# Designing an antibody Fv against a Ner winged helix-turn-helix DNA-binding domain-containing protein

Target, from Alphaproteobacteria: MVLDLDRHGMIVTRLAAKGITLSQIAREIDRTRGLITSVSQGHYRSRRVEEAIAAHLDCCPPDIWPDRYDDEENT

Starting heavy (HC) and light (LC) chains, each numbered sequentially: VH: QVHLEESGGGLVKPGGSLRLSCVASGFTFSDYEMSWIRQAPGKGLEWLSYISARGLVTSNADSMKGRFTISRDNARSSLYLQVHSLRVEDTAVYYCARGEIETGDIDEGFDHWGQGTLVTVSS VL: QSALTQPPSASGTPGQRVTISCSGSSSFMGRRPIHWYQQLPGTAPKLLIYSNNKRPSGVPDRFSGSRSGTSASLAISGLRSEDEADYYCAADGDIFGAVVFGTGTKVTVL

In silico complex, binder last:
Amino acid sequence: MVLDLDRHGMIVTRLAAKGITLSQIAREIDRTRGLITSVSQGHYRSRRVEEAIAAHLDCCPPDIWPDRYDDEENT
Amino acid sequence: QVHLEESGGGLVKPGGSLRLSCVASGFTFSDYEMSWIRQAPGKGLEWLSYISARGLVTSNADSMKGRFTISRDNARSSLYLQVHSLRVEDTAVYYCARGEIETGDIDEGFDHWGQGTLVTVSS
Amino acid sequence: QSALTQPPSASGTPGQRVTISCSGSSSFMGRRPIHWYQQLPGTAPKLLIYSNNKRPSGVPDRFSGSRSGTSASLAISGLRSEDEADYYCAADGDIFGAVVFGTGTKVTVL
Repeated sequence: MVLDLDRHGMIVTRLAAKGITLSQIAREIDRTRGLITSVSQGHYRSRRVEEAIAAHLDCCPPDIWPDRYDDEENT
Repeated sequence: QVHLEESGGGLVKPGGSLRLSCVASGFTFSDYEMSWIRQAPGKGLEWLSYISARGLVTSNADSMKGRFTISRDNARSSLYLQVHSLRVEDTAVYYCARGEIETGDIDEGFDHWGQGTLVTVSS
Repeated sequence: QSALTQPPSASGTPGQRVTISCSGSSSFMGRRPIHWYQQLPGTAPKLLIYSNNKRPSGVPDRFSGSRSGTSASLAISGLRSEDEADYYCAADGDIFGAVVFGTGTKVTVL
């Protein structure tokens, strides 16, 4: 698990540009805001959280976190 | 040891209603998201409905079209599926299944299932 | 029609290796992890393989999973009569919390 606070800051900035907060994502998927933050920062992994963040950024989780998904081949 | 036990199935006429229950034991029920899955006789598995660990988010398969309502009571370690406007094609074994732990970092699919409860819809 | 297609049947004799494919469109498969379930006759499904190739505790190592592109595969080595069952692949669907099951494969031990 790799901590990356610069990437976290970029994620928050990109969400904010779309009017989306971590608290909003937390409510949408019924998770704590702390979990959303921890997964974004790299303290934790959660498929549900990674998918929700990526969906709001109009991309897929490997586009945001290639280091978390680089061991699988995709078509 | 993790155990899930469904109940509430039976014979019902078309247009009828049932409430299916699933009682959990051997784990902290309130930490886990849950689903209902069904299997018609001789057919494959069909996911029906999802509920988050605290119960604030639910999702249903399009085939349910508002006829099924998932709910949970974490104080009683119980999962429910309220089924309305039943049709002959709803005849199936209904399973509850344990999904992902809310705070876990491992995707394990449905790691525990109940033995199912049979719903038969027949005139 | 399921987004995940499996052969309807497969067979082998005791001791042989049997493989079961699970395929879908490029757009659906993407990087979605594939899980596998075993359903013995008259019983509930049981998780056999998760996240493409991982085994839960208690699943023998003669069961293995692999993934390549738009296809996933379950292999059963050293086939035994107790492996006669239905096998389903699965992946997350597009709706949050949803799961898509494959069409299912009946394995017969001859």

All structures and outcomes here come from prediction, not measurement, and real binding may differ.

## Leucine in place of HC Gly104, glycine in place of LC Arg31 and LC Phe96

HC Gly104 grazes target Arg45 and Ser46. LC Arg31 rests on target Pro62, and LC Phe96 on Ile29 and Arg48. How does this mutant fare?

Result: It is inferior to the start by the score, with no reliable binding pose. Stripping two large side chains may cost packing, though the leucine could also contribute.

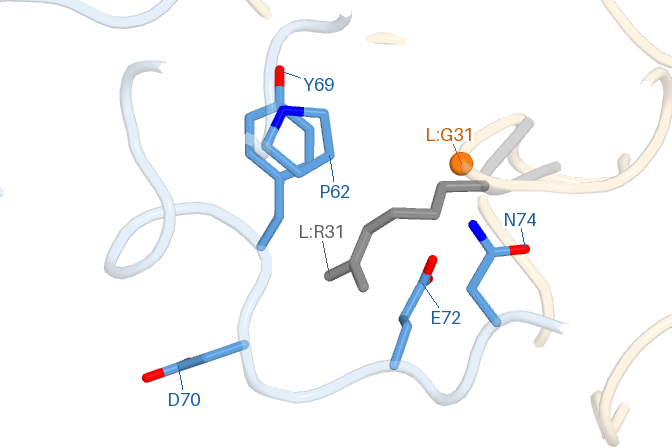
Glycine in place of LC Arg31, overlaid on the earlier pose near target Pro62 and Tyr69 (old side chain gray, new orange, target blue). Dashes in these pictures mark polar contacts in a single prediction; a bond that most other predictions lack is treated as absent in the text.

## Isoleucine in place of HC Glu100

This CDR-H3 glutamate forms salt bridges with target Arg47 and Arg48. Does its charge matter?

Result: The score is essentially unchanged, and the start remains the working design. Isoleucine only brushes the arginines, while LC Pro33 gains packing against Arg47, perhaps compensating.

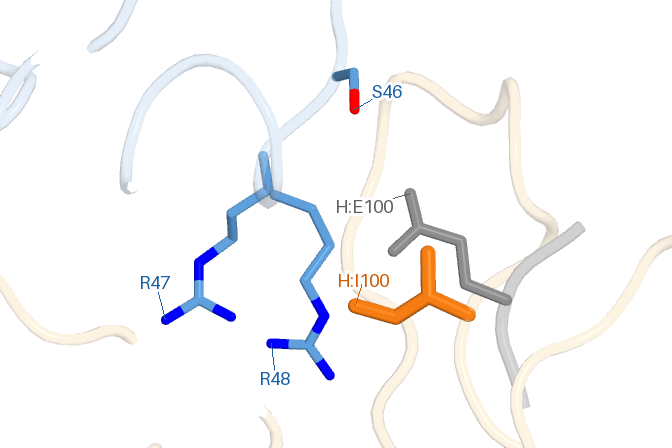
Isoleucine in place of HC Glu100, beside target Ser46, Arg47 and Arg48.

## Arginine in place of LC Gly30

This CDR-L1 glycine makes no consistent target contact. What does a long, positive side chain do?

Result: Superior by the score, this mutant becomes the working design. The arginine has no consistent partner either, so contacts leave the gain unexplained.

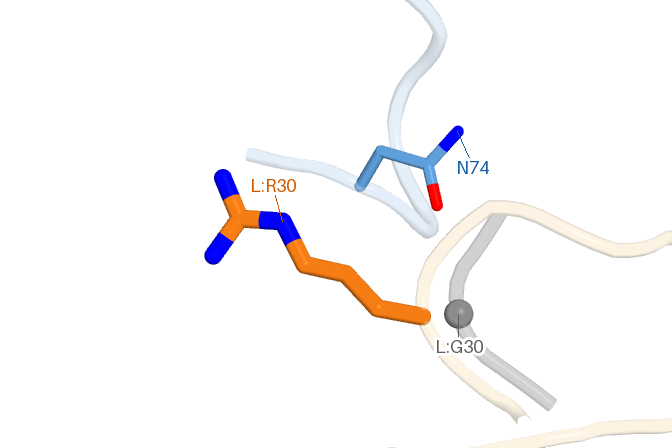
Arginine in place of LC Gly30, near target Asn74.

## Lysine in place of HC Leu56, leucine in place of HC Asp107, proline in place of HC Gly109

HC Leu56 packs against target Asp30 and hydrogen-bonds to it through the backbone. HC Asp107 pairs with target Arg47, while HC Gly109 has no regular partner. What follows from changing all three?

Result: The mutant is superior by the score, and all three replacements carry forward. The lysine keeps both Asp30 contacts, the leucine packs against target Arg45 and Ser46, and the proline skims Arg47. HC Glu100 trades its Arg47 salt bridge for hydrogen bonds to Ser46 and the Arg47 backbone. CDR-H3 may fit better despite losing bonds to target Arg31 and Tyr44, but no single replacement can be credited.

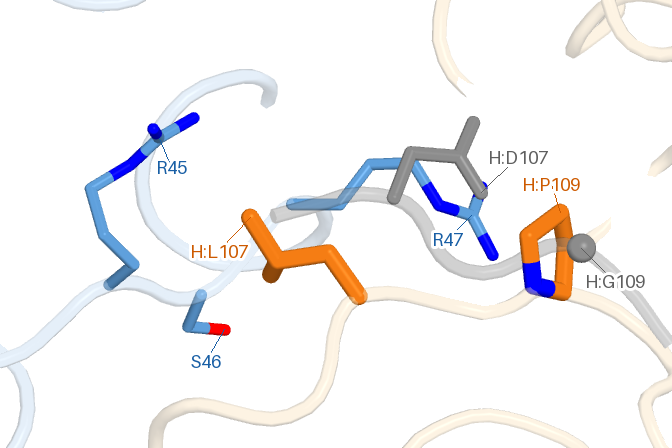
Leucine in place of HC Asp107 and proline in place of HC Gly109, with the old binder overlaid on the new pose, beside target Arg45, Ser46 and Arg47.

## Aspartate in place of HC Ser52 and HC Thr103, threonine in place of LC Asn53

HC Ser52 hydrogen-bonds to target Asp30, HC Thr103 brushes Leu35 and Tyr44, and LC Asn53 bonds to the Asp71 backbone. How do these replacements compare?

Result: By the score, the mutant is far inferior, and its pose is uncertain. An aspartate facing Asp30 suggests repulsion, though this replacement is not tested alone.

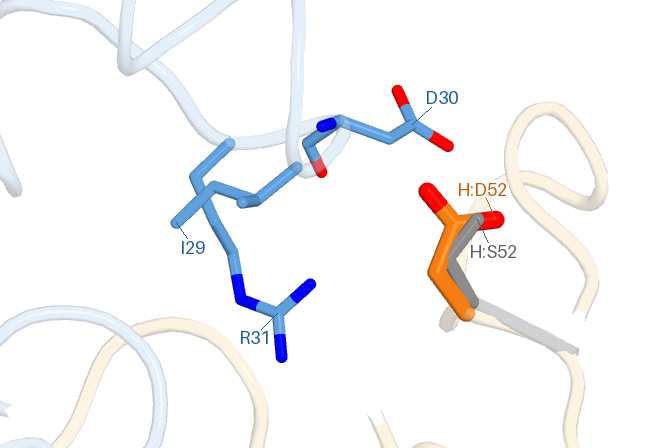
Aspartate in place of HC Ser52, overlaid on the earlier pose near target Ile29, Asp30 and Arg31.

## Glycine in place of HC Ile101

This CDR-H3 isoleucine has no lasting target contact. Does its side chain count?

Result: The mutant is inferior by the score. Glycine also lacks a partner, and hydrogen bonds vanish between HC Asp105 and target Arg45 and between LC Asn52 and target Asp71. The loop may have become too flexible.

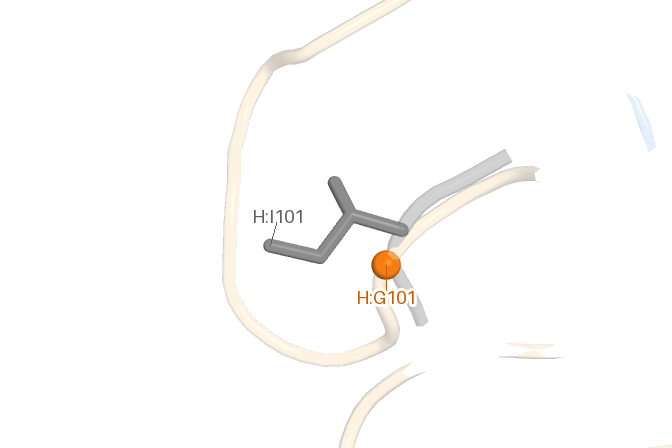
Glycine in place of HC Ile101, with no target residue close enough to draw.

## Glutamine in place of LC Asn53

This CDR-L2 asparagine hydrogen-bonds to the backbone of target Asp71. What does a longer amide do?

Result: It proves inferior by the score. Glutamine loses that bond and merely grazes target Glu72 and Asn74, while HC Glu100 loses its hold on Ser46 and the Arg48 backbone. Asparagine's length probably fits better.

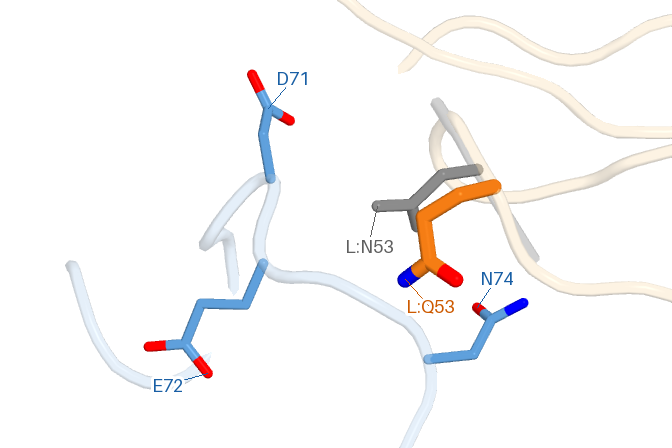
Glutamine in place of LC Asn53, near target Asp71, Glu72 and Asn74.

## Lysine in place of HC Arg54, arginine in place of HC Gly55, tyrosine in place of LC Phe96

HC Arg54 forms a salt bridge with target Asp30, which HC Gly55 lightly touches. LC Phe96 lies against target Ile29 and Arg48. How does the combination rank?

Result: It is inferior by the score. The lysine offers Asp30 only a backbone hydrogen bond, while the other two keep their partners. The lost salt bridge is one possible cause.

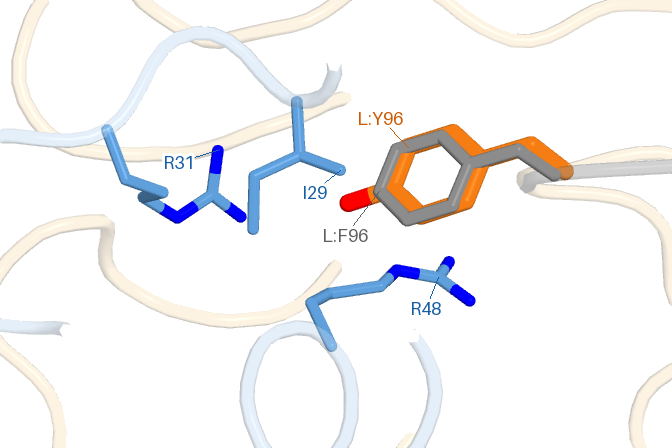
Tyrosine in place of LC Phe96, beside target Ile29, Arg31 and Arg48.

## Tyrosine in place of LC Phe96

Here only the CDR-L3 ring against target Ile29 and Arg48 changes. What does one hydroxyl do?

Result: This mutant, too, is inferior by the score. The ring keeps its partners, but HC Glu100 leaves target Ser46 for a salt bridge with Arg47. Added polarity may unsettle the site, and could account for some of the previous loss.

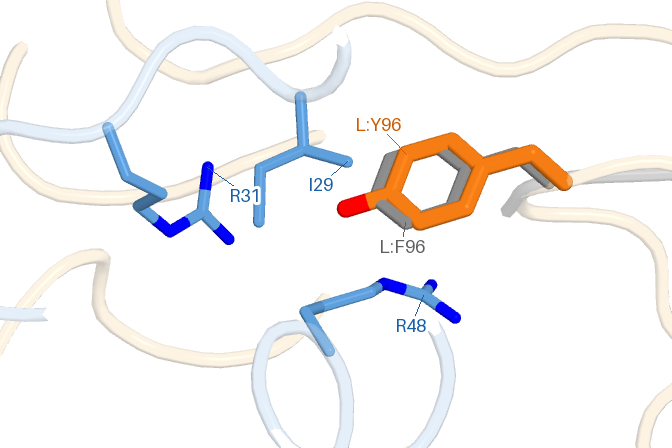
Tyrosine alone in place of LC Phe96, beside target Ile29, Arg31 and Arg48.

## Lysine in place of LC Phe96

How does a flexible, charged chain compare with the ring against target Ile29 and Arg48?

Result: It is far inferior by the score. Lysine packs against Glu28 and Ile29 but leaves Arg48, perhaps repelled. Like tyrosine, it suggests a preference for a nonpolar ring.

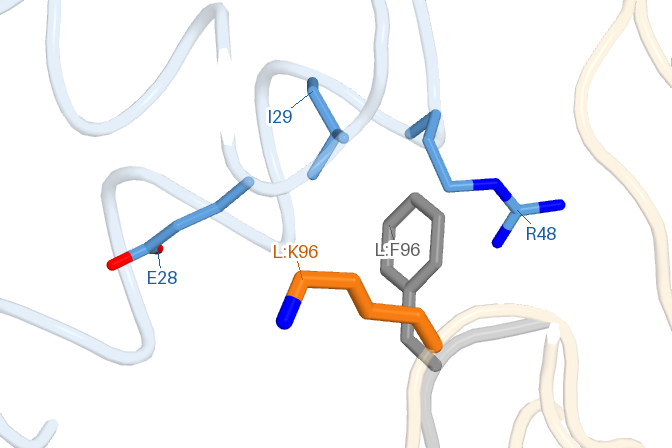
Lysine in place of LC Phe96, near target Glu28, Ile29 and Arg48.

## Tryptophan in place of HC Tyr50, serine in place of HC Gly104, methionine in place of LC Asp92

HC Tyr50 skims target Arg31 and Arg48, and HC Gly104 skims Leu35 and Arg45. LC Asp92 bridges to target Arg47 and Arg48, close to like-charged Glu51. What is the net effect?

Result: The mutant is far inferior by the score and has no dependable pose. Methionine cannot form those salt bridges, and the other replacements may crowd the interface.

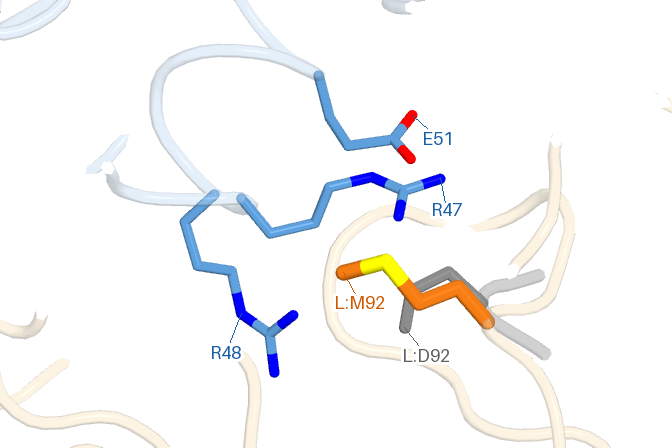
Methionine in place of LC Asp92, near target Arg47, Arg48 and Glu51.

## Lysine in place of LC Gly93

This CDR-L3 glycine has no stable target partner. What does lysine change?

Result: The mutant is superior by the score and becomes the working design. Lysine makes no stable contact itself, but LC Arg31 moves from target Cys60 to Pro62 and a salt bridge with Asp63, and LC Ile95 gains packing against Glu51. The benefit seems indirect, perhaps through loop shape.

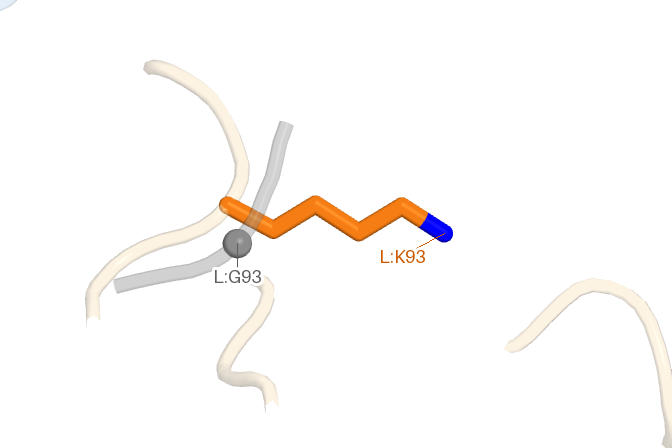
Lysine in place of LC Gly93, with no target residue within drawing range.

## Threonine in place of HC Glu102

This CDR-H3 glutamate lies against target Arg31. How does a short, neutral residue compare?

Result: By the score, it is far inferior. Threonine still packs against Arg31, so contacts do not explain the drop, although lost charge attraction might.

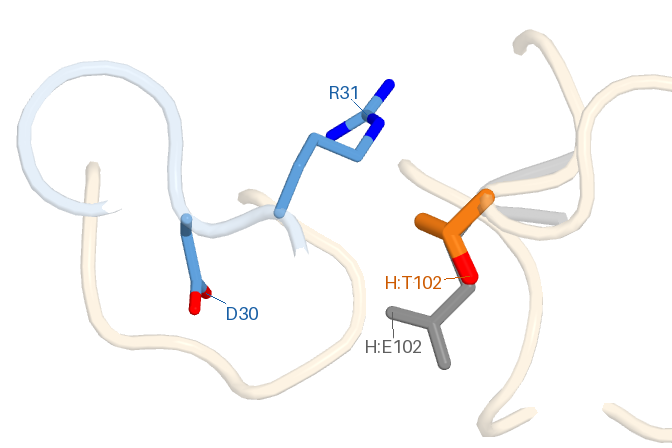
Threonine in place of HC Glu102, near target Asp30 and Arg31.

## Isoleucine in place of HC Tyr50, glutamate in place of HC Arg54, arginine in place of HC Gly55

HC Tyr50 grazes target Arg48. HC Arg54 grips target Asp30 with a salt bridge and a hydrogen bond, and HC Gly55 brushes it. How does this CDR-H2 fare?

Result: The mutant is far inferior by the score, with no trustworthy pose. Glutamate plausibly repels Asp30, though the other replacements may share responsibility.

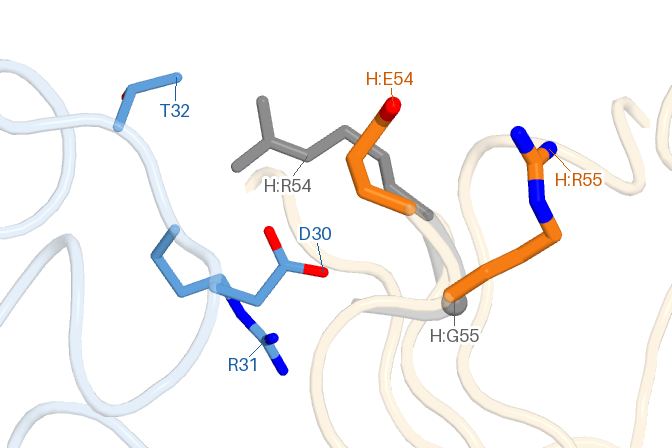
Glutamate in place of HC Arg54 and arginine in place of HC Gly55, near target Asp30, Arg31 and Thr32.

## Phenylalanine in place of HC Tyr50, serine in place of HC Asp105, tyrosine in place of HC Leu107

HC Tyr50 lightly touches target Arg48. HC Asp105 rests on target Tyr44 and bonds to the Arg45 backbone, while HC Leu107 covers Arg45 and Ser46. What happens?

Result: No convincing pose emerges, and the mutant is far inferior by the score. The fit along this target loop may be disrupted, but the three effects cannot be separated.

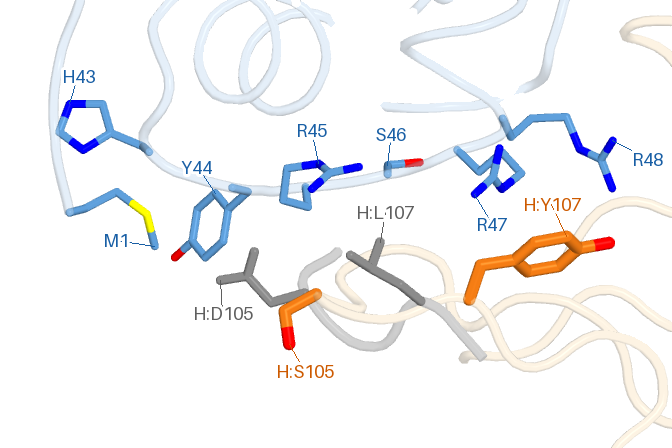
Serine in place of HC Asp105 and tyrosine in place of HC Leu107, near target Tyr44, Arg45 and Ser46.

## Leucine in place of LC Ile95

This CDR-L3 isoleucine packs against target Glu28, Ile29, Glu51 and Ala52. Does branching matter?

Result: Leucine is far inferior by the score. It keeps Glu51 and Ala52 but loses Glu28 and Ile29, suggesting that isoleucine's shape better spans the two helices.

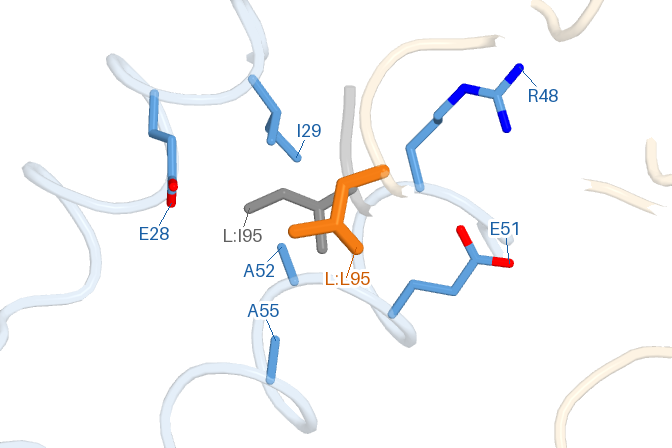
Leucine in place of LC Ile95, near target Glu28, Ile29, Glu51 and Ala52.

## What the predictions favor

The best design carries HC Lys56, Leu107 and Pro109 with LC Arg30 and Lys93. It is far superior to the start by the score, and its predicted interface is moderately confident.

Final sequences: VH: QVHLEESGGGLVKPGGSLRLSCVASGFTFSDYEMSWIRQAPGKGLEWLSYISARGKVTSNADSMKGRFTISRDNARSSLYLQVHSLRVEDTAVYYCARGEIETGDILEPFDHWGQGTLVTVSS VL: QSALTQPPSASGTPGQRVTISCSGSSSFMRRRPIHWYQQLPGTAPKLLIYSNNKRPSGVPDRFSGSRSGTSASLAISGLRSEDEADYYCAADKDIFGAVVFGTGTKVTVL

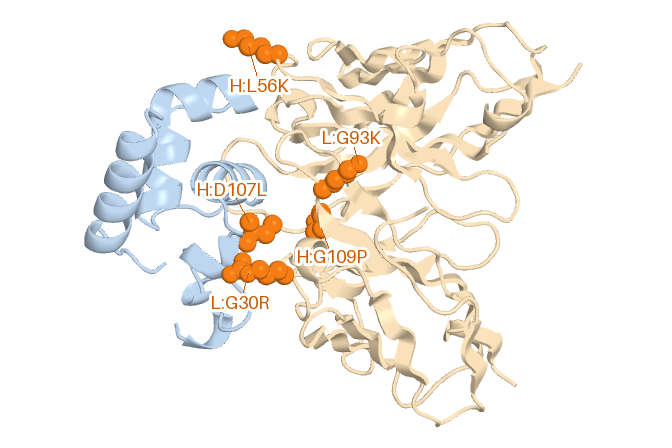
The final complex, target pale blue and binder pale orange, with side chains that differ from the start as orange spheres.

Around target Asp30, the predictions favor a hydrogen-bond donor and a positive charge, supplied by HC Ser52 and Arg54. Target Arg31, Arg47 and Arg48 meet acidic partners in HC Glu33, Glu100 and Glu102 and LC Asp92, although HC Glu100 is replaceable in the starting design. HC Asp105 and Leu107 hold the target loop from Tyr44 to Ser46 through hydrogen bonds and packing.

The target surface around Glu28, Ile29 and Ala52 favors precisely shaped nonpolar residues, LC Ile95 and Phe96. Target Asp63 pairs with LC Arg31 and, in the final model, LC Arg30.

The predictions argue against polar groups at LC 96, leucine at LC 95, glutamine at LC 53, glycine at HC 101 and threonine at HC 102. Acids facing target Asp30 also look unfavorable, though that evidence comes only from combined replacements.